Biochemist: What is the target, and where does the binder sit?

Structural biologist: It is the damage-inducible protein DinB from Alphaproteobacteria, possibly just one domain of it. The binder, a nanobody, covers a patch of helices, loops and a short strand. All structures and outcomes here are computed predictions, untested by experiment.

Biochemist: The target sequence is: MLLAADHVRLLARYNAWQNAQVMRAVDGVSLKLLTEDHGAFFGSILGTLNHILWADRLWLHRFGAKVATPEGSMEASTTLTPTGAAWSAERFATDGALRLWARDLHSIDLTGDLRWFSAVKGAEVSRPMALCVTHFFNHQTHHRGQVHAMLTRAGLPAPVTDLVFMPEEAQ

The starting nanobody, numbered sequentially like the target, is: QVQLVESGGGLVQAEGSLRLSCLVSGDVEYVMIMGWYRQAPGKQREFVARIISSGIISYADSVRGRFTISKDNSKKTLYLQMGSLQPEDTAVYYCRLKNGLDYWGQGTQVTVSS

Would it be predicted to bind better or worse after Ile52 to Leu and Leu101 to Asp?

Structural biologist: Better, so this variant becomes the parent, the design to beat. In CDR2, Ile52 only grazes the target, whereas Leu52 packs against its Phe63. The binder's Tyr30 also gains a hydrogen bond to the target's Ala65 backbone. Position 101, in CDR3, makes no stable contact either way. Leucine's shape may suit that aromatic neighbour, but neither replacement is tested alone.

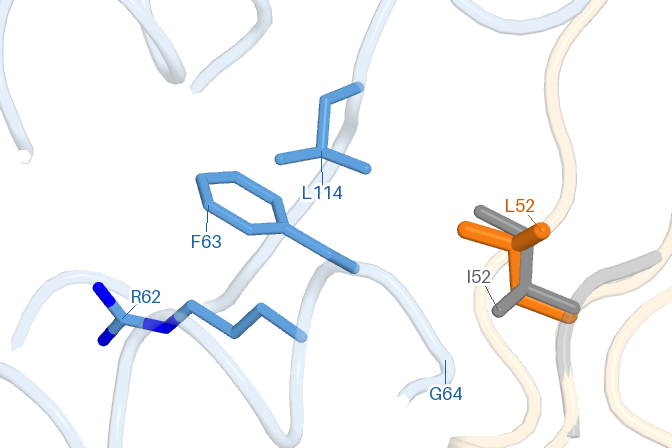
Ile52 to Leu near the target's Arg62, Phe63, Gly64 and Leu114, with the old side chain gray, the new one orange and target residues blue. Dashes in these pictures mark polar contacts in a single prediction; the text goes by what most predictions agree on, which may be fewer bonds.

Biochemist: Before I order Ser54 to Arg, Ile56 to Val and Asp102 to Ser, are they expected to hurt binding?

Structural biologist: Yes, badly, and no reliable complex emerges. In the parent, Ser54 touches the target's His61 and Arg62 backbone, Ile56 packs against its Arg62, Leu114 and Arg115, and Asp102 hydrogen-bonds to its His106. Arginine might crowd this already positive patch, and valine offers less packing, but the effects can't be separated.

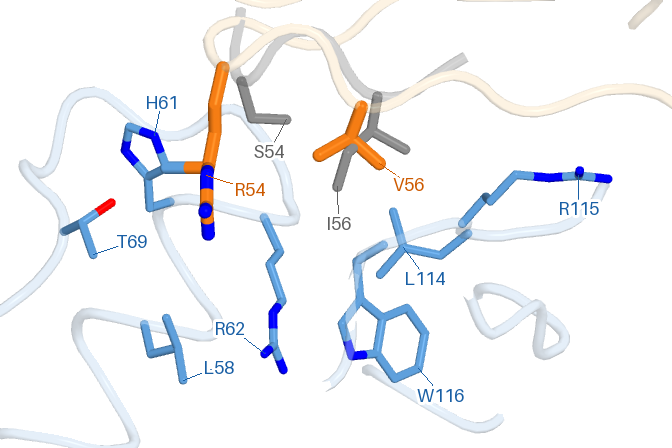
Ile56 to Val and Ser54 to Arg near the target's His61, Arg62, Leu114, Arg115 and Trp116.

Biochemist: Is Ile56 to Leu predicted to be better, worse or the same as the parent?

Structural biologist: Better, and we keep it. This CDR2 residue still packs against the target's Arg62 and Leu114 but trades Arg115 for Trp116. Leucine branches farther from the backbone, which probably fits it better against the tryptophan ring.

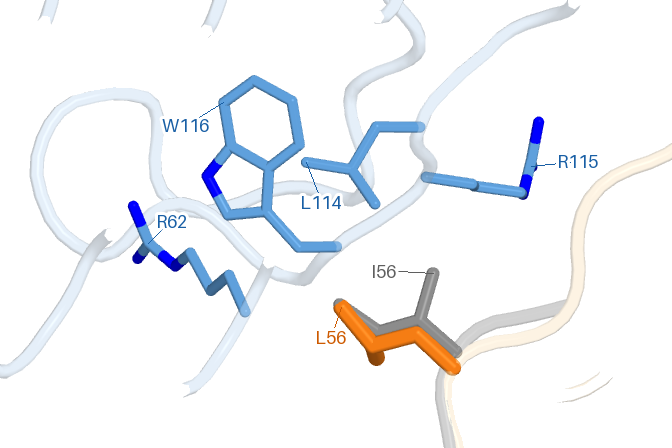
Ile56 to Leu beside the target's Arg62, Leu114, Arg115 and Trp116.

Biochemist: Would modelled binding be better or worse after Tyr30 to Ser, Leu52 to Gly and Asp102 to Gln?

Structural biologist: Far worse, with no convincing docking. The parent's Tyr30, in CDR1, hydrogen-bonds to the target's Gly64 and Ala65 backbone and rests against Lys66. Serine is much shorter, glycine removes the side chain that meets the target's Phe63, and glutamine alters the partner of its His106. Any could contribute.

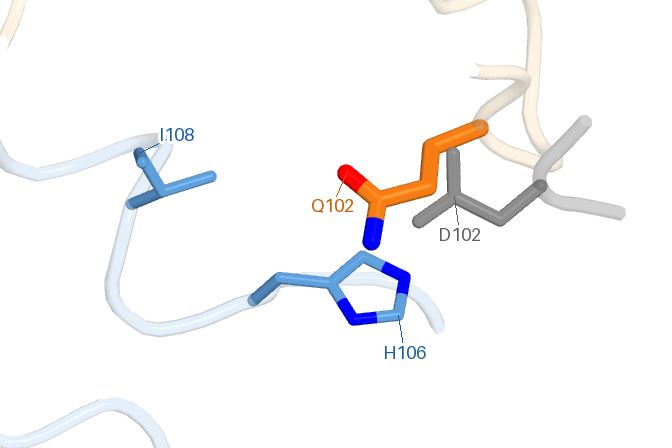
Asp102 to Gln near the target's His106 and Ile108.

Biochemist: Before Lys98 to Arg goes on the order sheet, does it hurt predicted binding?

Structural biologist: Yes, it suffers, so the parent stays. Like lysine, this CDR3 arginine forms a salt bridge with the target's Asp109 and a hydrogen bond to its Asp104 backbone. It adds packing against Leu105 and His106, and the binder's Ile33 now meets Asp109, while its Asp102 loses the bond to His106. Those contacts don't clearly explain the decline.

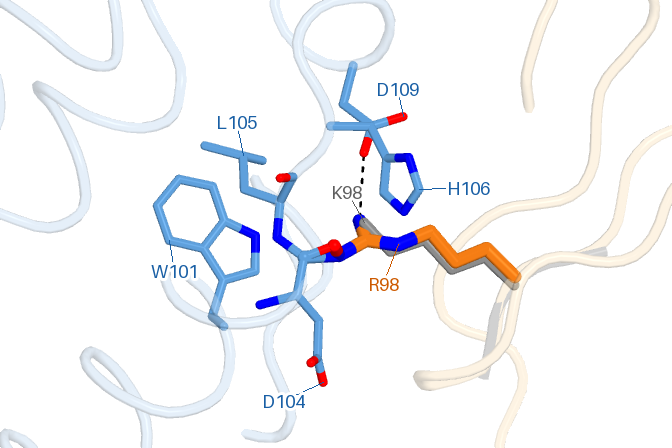
Lys98 to Arg among the target's Trp101, Asp104, Leu105, His106 and Asp109.

Biochemist: Is the variant with Tyr30 to Asp and Arg96 to Tyr computed to be better, worse or the same?

Structural biologist: Much worse, and its placement is uncertain. Aspartate lacks the ring that lies against the target's Lys66, and tyrosine cannot reproduce the salt bridge from CDR3's Arg96 to the target's Asp109. Either might be responsible.

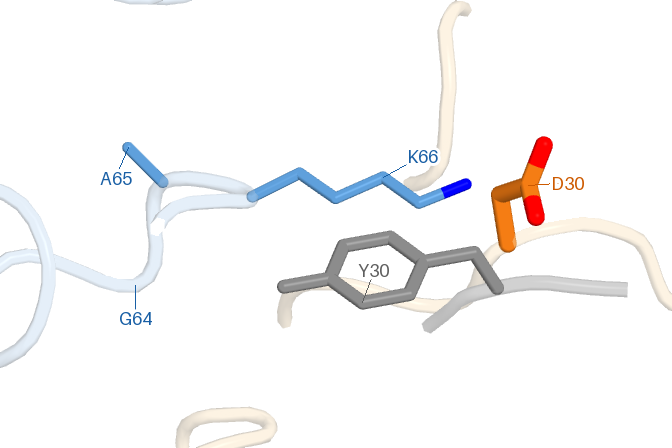
Tyr30 to Asp, overlaid on the parent's pose, near the target's Gly64, Ala65 and Lys66.

Biochemist: Would predicted binding be better or worse after Arg96 to Tyr alone?

Structural biologist: Far worse, with no dependable complex. The target's Asp109 apparently needs that positive partner. This replacement could account for the previous result by itself, so Tyr30 to Asp remains unjudged.

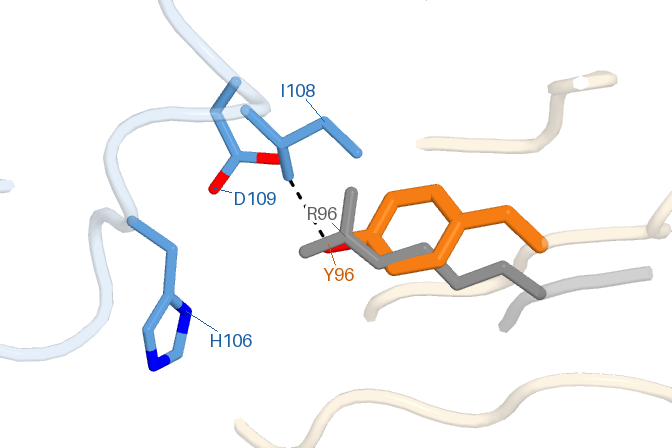
Arg96 to Tyr near the target's His106, Ile108 and Asp109.

Biochemist: If I order Lys98 to Tyr, should I expect it to hurt binding?

Structural biologist: Yes, severely; the model finds no settled fit. Lys98 reaches the target's Asp104 and pairs with its Asp109. A rigid, neutral ring probably serves this acidic patch poorly.

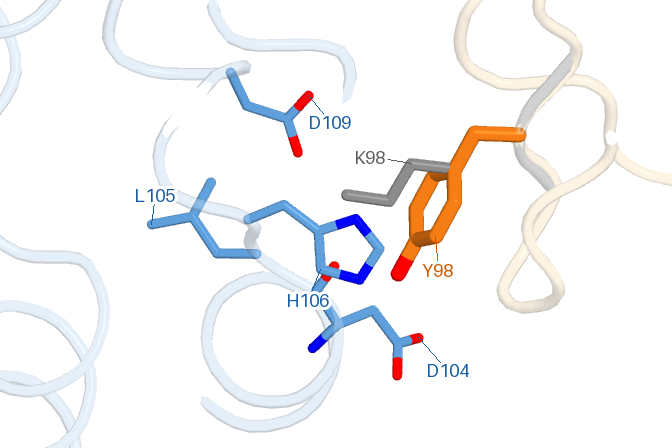
Lys98 to Tyr, overlaid on the parent's pose, near the target's Asp104, Leu105, His106 and Asp109.

Biochemist: Does Ser54 to Tyr with Asp102 to Asn come out better, worse or the same?

Structural biologist: Much worse in the prediction, without a trustworthy arrangement. Ser54 lies against the target's His61, where tyrosine may be too bulky, and asparagine removes a charge beside its His106. I can't apportion the loss.

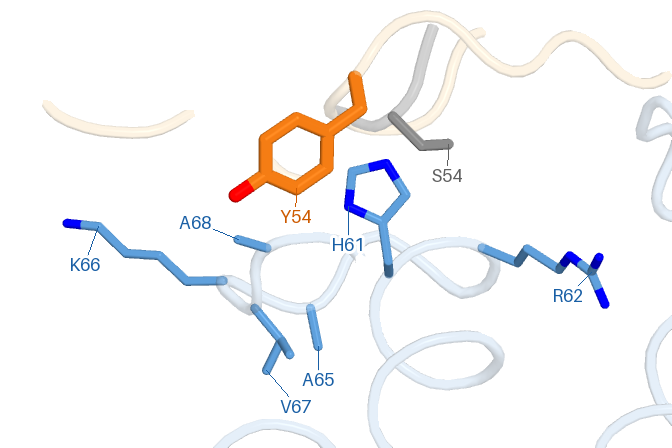
Ser54 to Tyr near the target's His61, Arg62, Ala65 and Lys66.

Biochemist: Would the nanobody be expected to bind better or worse after Leu56 to Tyr and Asp102 to Pro?

Structural biologist: Far worse, and it has no clear position on the target. Tyrosine may not fit leucine's place among the target's Arg62, Leu114 and Trp116. Proline could equally distort CDR3 beside the target's His106.

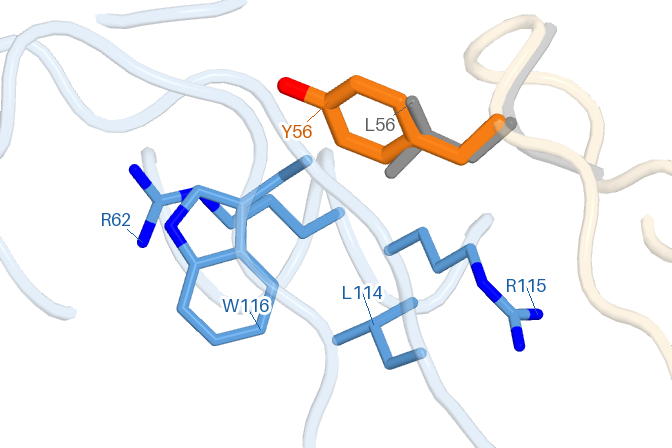
Leu56 to Tyr beside the target's Arg62, Leu114, Arg115 and Trp116.

Biochemist: Before I list Ser58 to Asn, Gly100 to Ala and Asp102 to Val, do they hurt modelled binding?

Structural biologist: Yes, greatly, leaving no credible complex. The parent's Ser58, in CDR2, hydrogen-bonds to the target's Asp113 backbone, and its Gly100 brushes Asp104. Larger residues might disturb either spot, while valine has no polar group for the target's His106. The cause stays unresolved.

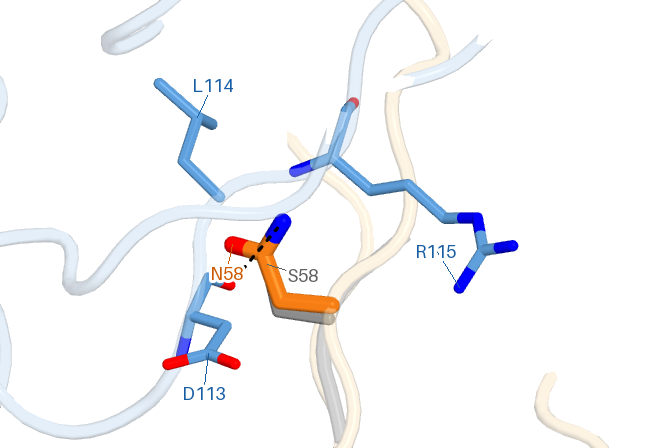
Ser58 to Asn near the target's Asp113, Leu114 and Arg115.

Biochemist: Is Ser53 to Gly with Asp102 to Ser predicted to be better, worse or the same?

Structural biologist: Better, making it the new parent. Position 53 gives up its hydrogen bond to the target's Gly64 backbone, and position 102 its bond to His106, so neither is essential. The binder's Ile33 gains packing against the target's Asp109, and its Ser54 against Arg62. Perhaps smaller residues let the loops settle closer. Since Ser102 is tolerated here, suspicion in its earlier variant shifts toward the binder's Arg54 or Val56.

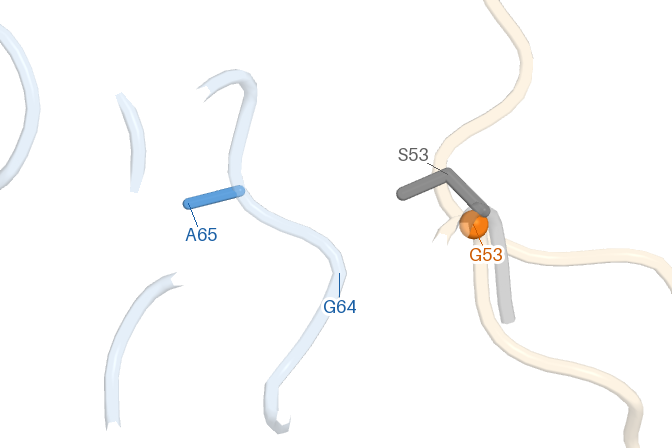
Ser53 to Gly beside the target's Gly64 and Ala65.

Biochemist: Would computed binding be better or worse after Tyr30 to Phe and Tyr59 to Asn?

Structural biologist: Far worse, with the docking left in doubt. Phenylalanine keeps the ring but lacks the hydroxyl that presumably bonds to the target's Gly64 and Ala65 backbone. Tyr59 reaches the target's Asp113 through its own backbone, so asparagine might act indirectly, by unsettling CDR2. Neither is isolated.

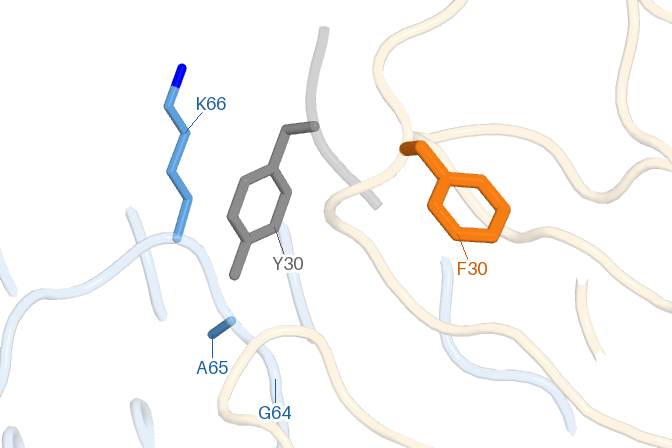
Tyr30 to Phe, overlaid on the parent's pose, near the target's Gly64, Ala65 and Lys66.

Biochemist: Before ordering Leu56 to Phe and Tyr59 to Val, should I expect binding to suffer?

Structural biologist: Yes, heavily, and no firm placement appears. Another ring in leucine's place may crowd the target's Arg62, Leu114 and Trp116, though valine could instead shift the backbone that meets its Asp113.

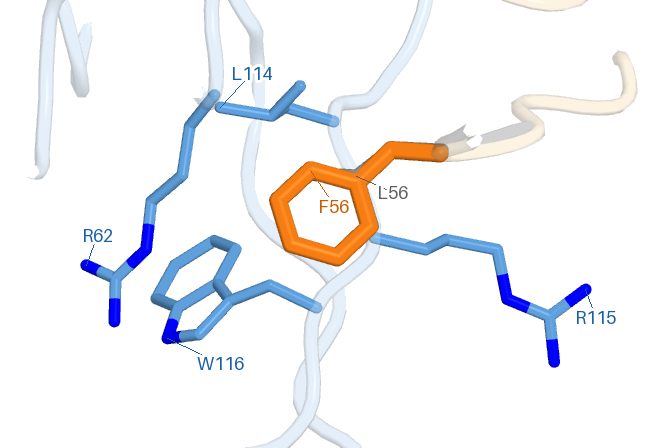
Leu56 to Phe beside the target's Arg62, Leu114, Arg115 and Trp116.

Biochemist: Is the variant with Val31 to Ile, Ile33 to Met and Lys98 to Arg better, worse or the same?

Structural biologist: Far better, by prediction, and it is kept. Arg98 forms salt bridges with the target's Asp104 and Asp109, hydrogen-bonds to its Trp101 backbone and packs against Leu105. In CDR1, position 31 has no lasting contact either way, and Met33 only skims Asp109, where isoleucine packed.

The binder's Met32 now meets the target's Leu100 and Trp101, and its Tyr37 hydrogen-bonds to Asp109. That apparently outweighs losing contacts from the binder's Phe47, Leu56 and Tyr59 to Thr111, Leu114 and Asp113, respectively. Arginine alone scored as a setback in an earlier parent, so its value seems to depend on its neighbours.

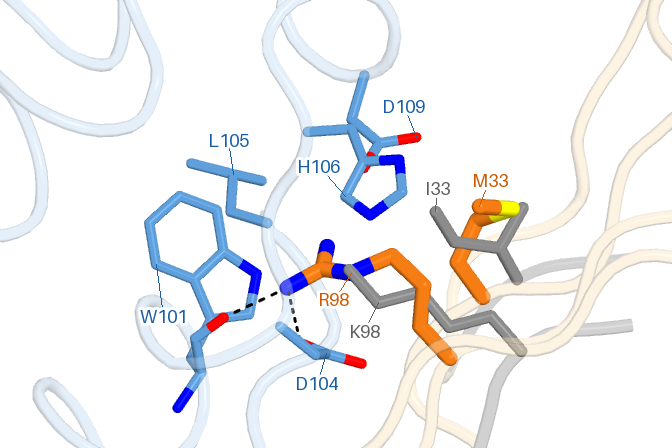
Lys98 to Arg and Ile33 to Met near the target's Trp101, Asp104, Leu105, His106 and Asp109.

Biochemist: Which design is best overall?

Structural biologist: That one, with a confidently modelled interface and far better predicted binding than the start. It carries Ile31, Met33, Leu52, Gly53, Leu56, Arg98, Asp101 and Ser102, and its Asp101 now forms a salt bridge with the target's Arg103.

Its sequence is: QVQLVESGGGLVQAEGSLRLSCLVSGDVEYIMMMGWYRQAPGKQREFVARILGSGLISYADSVRGRFTISKDNSKKTLYLQMGSLQPEDTAVYYCRLRNGDSYWGQGTQVTVSS

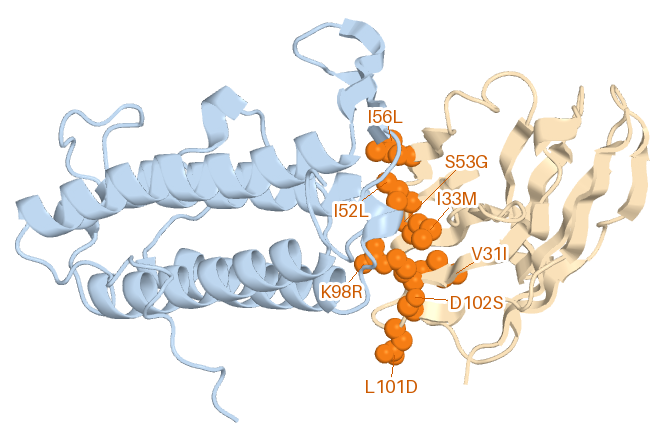
The final complex, with the target pale blue, the binder pale orange and side chains that differ from the start as orange spheres.

Biochemist: So what does this target want from a binder?

Structural biologist: The predictions favor positive side chains at binder positions 96 and 98, facing the target's Asp104 and Asp109, with arginine at 98 preferred only in the final setting. They favor leucine at 56 against the target's Arg62 and Trp116 and, less certainly, at 52 against Phe63. The best design also keeps Tyr30 by the target's Gly64 to Lys66 loop, Met32 on its Leu100 and Trp101, and Arg50 and Ser58 hydrogen-bonding around its Asp113. Small residues suit binder positions 53 and 102, at least together.

The clearest thing to avoid is tyrosine at 96 or 98. Bulk at 54, rings at 56 and replacing Tyr30 or Tyr59 also look risky, though that evidence comes only from combined replacements.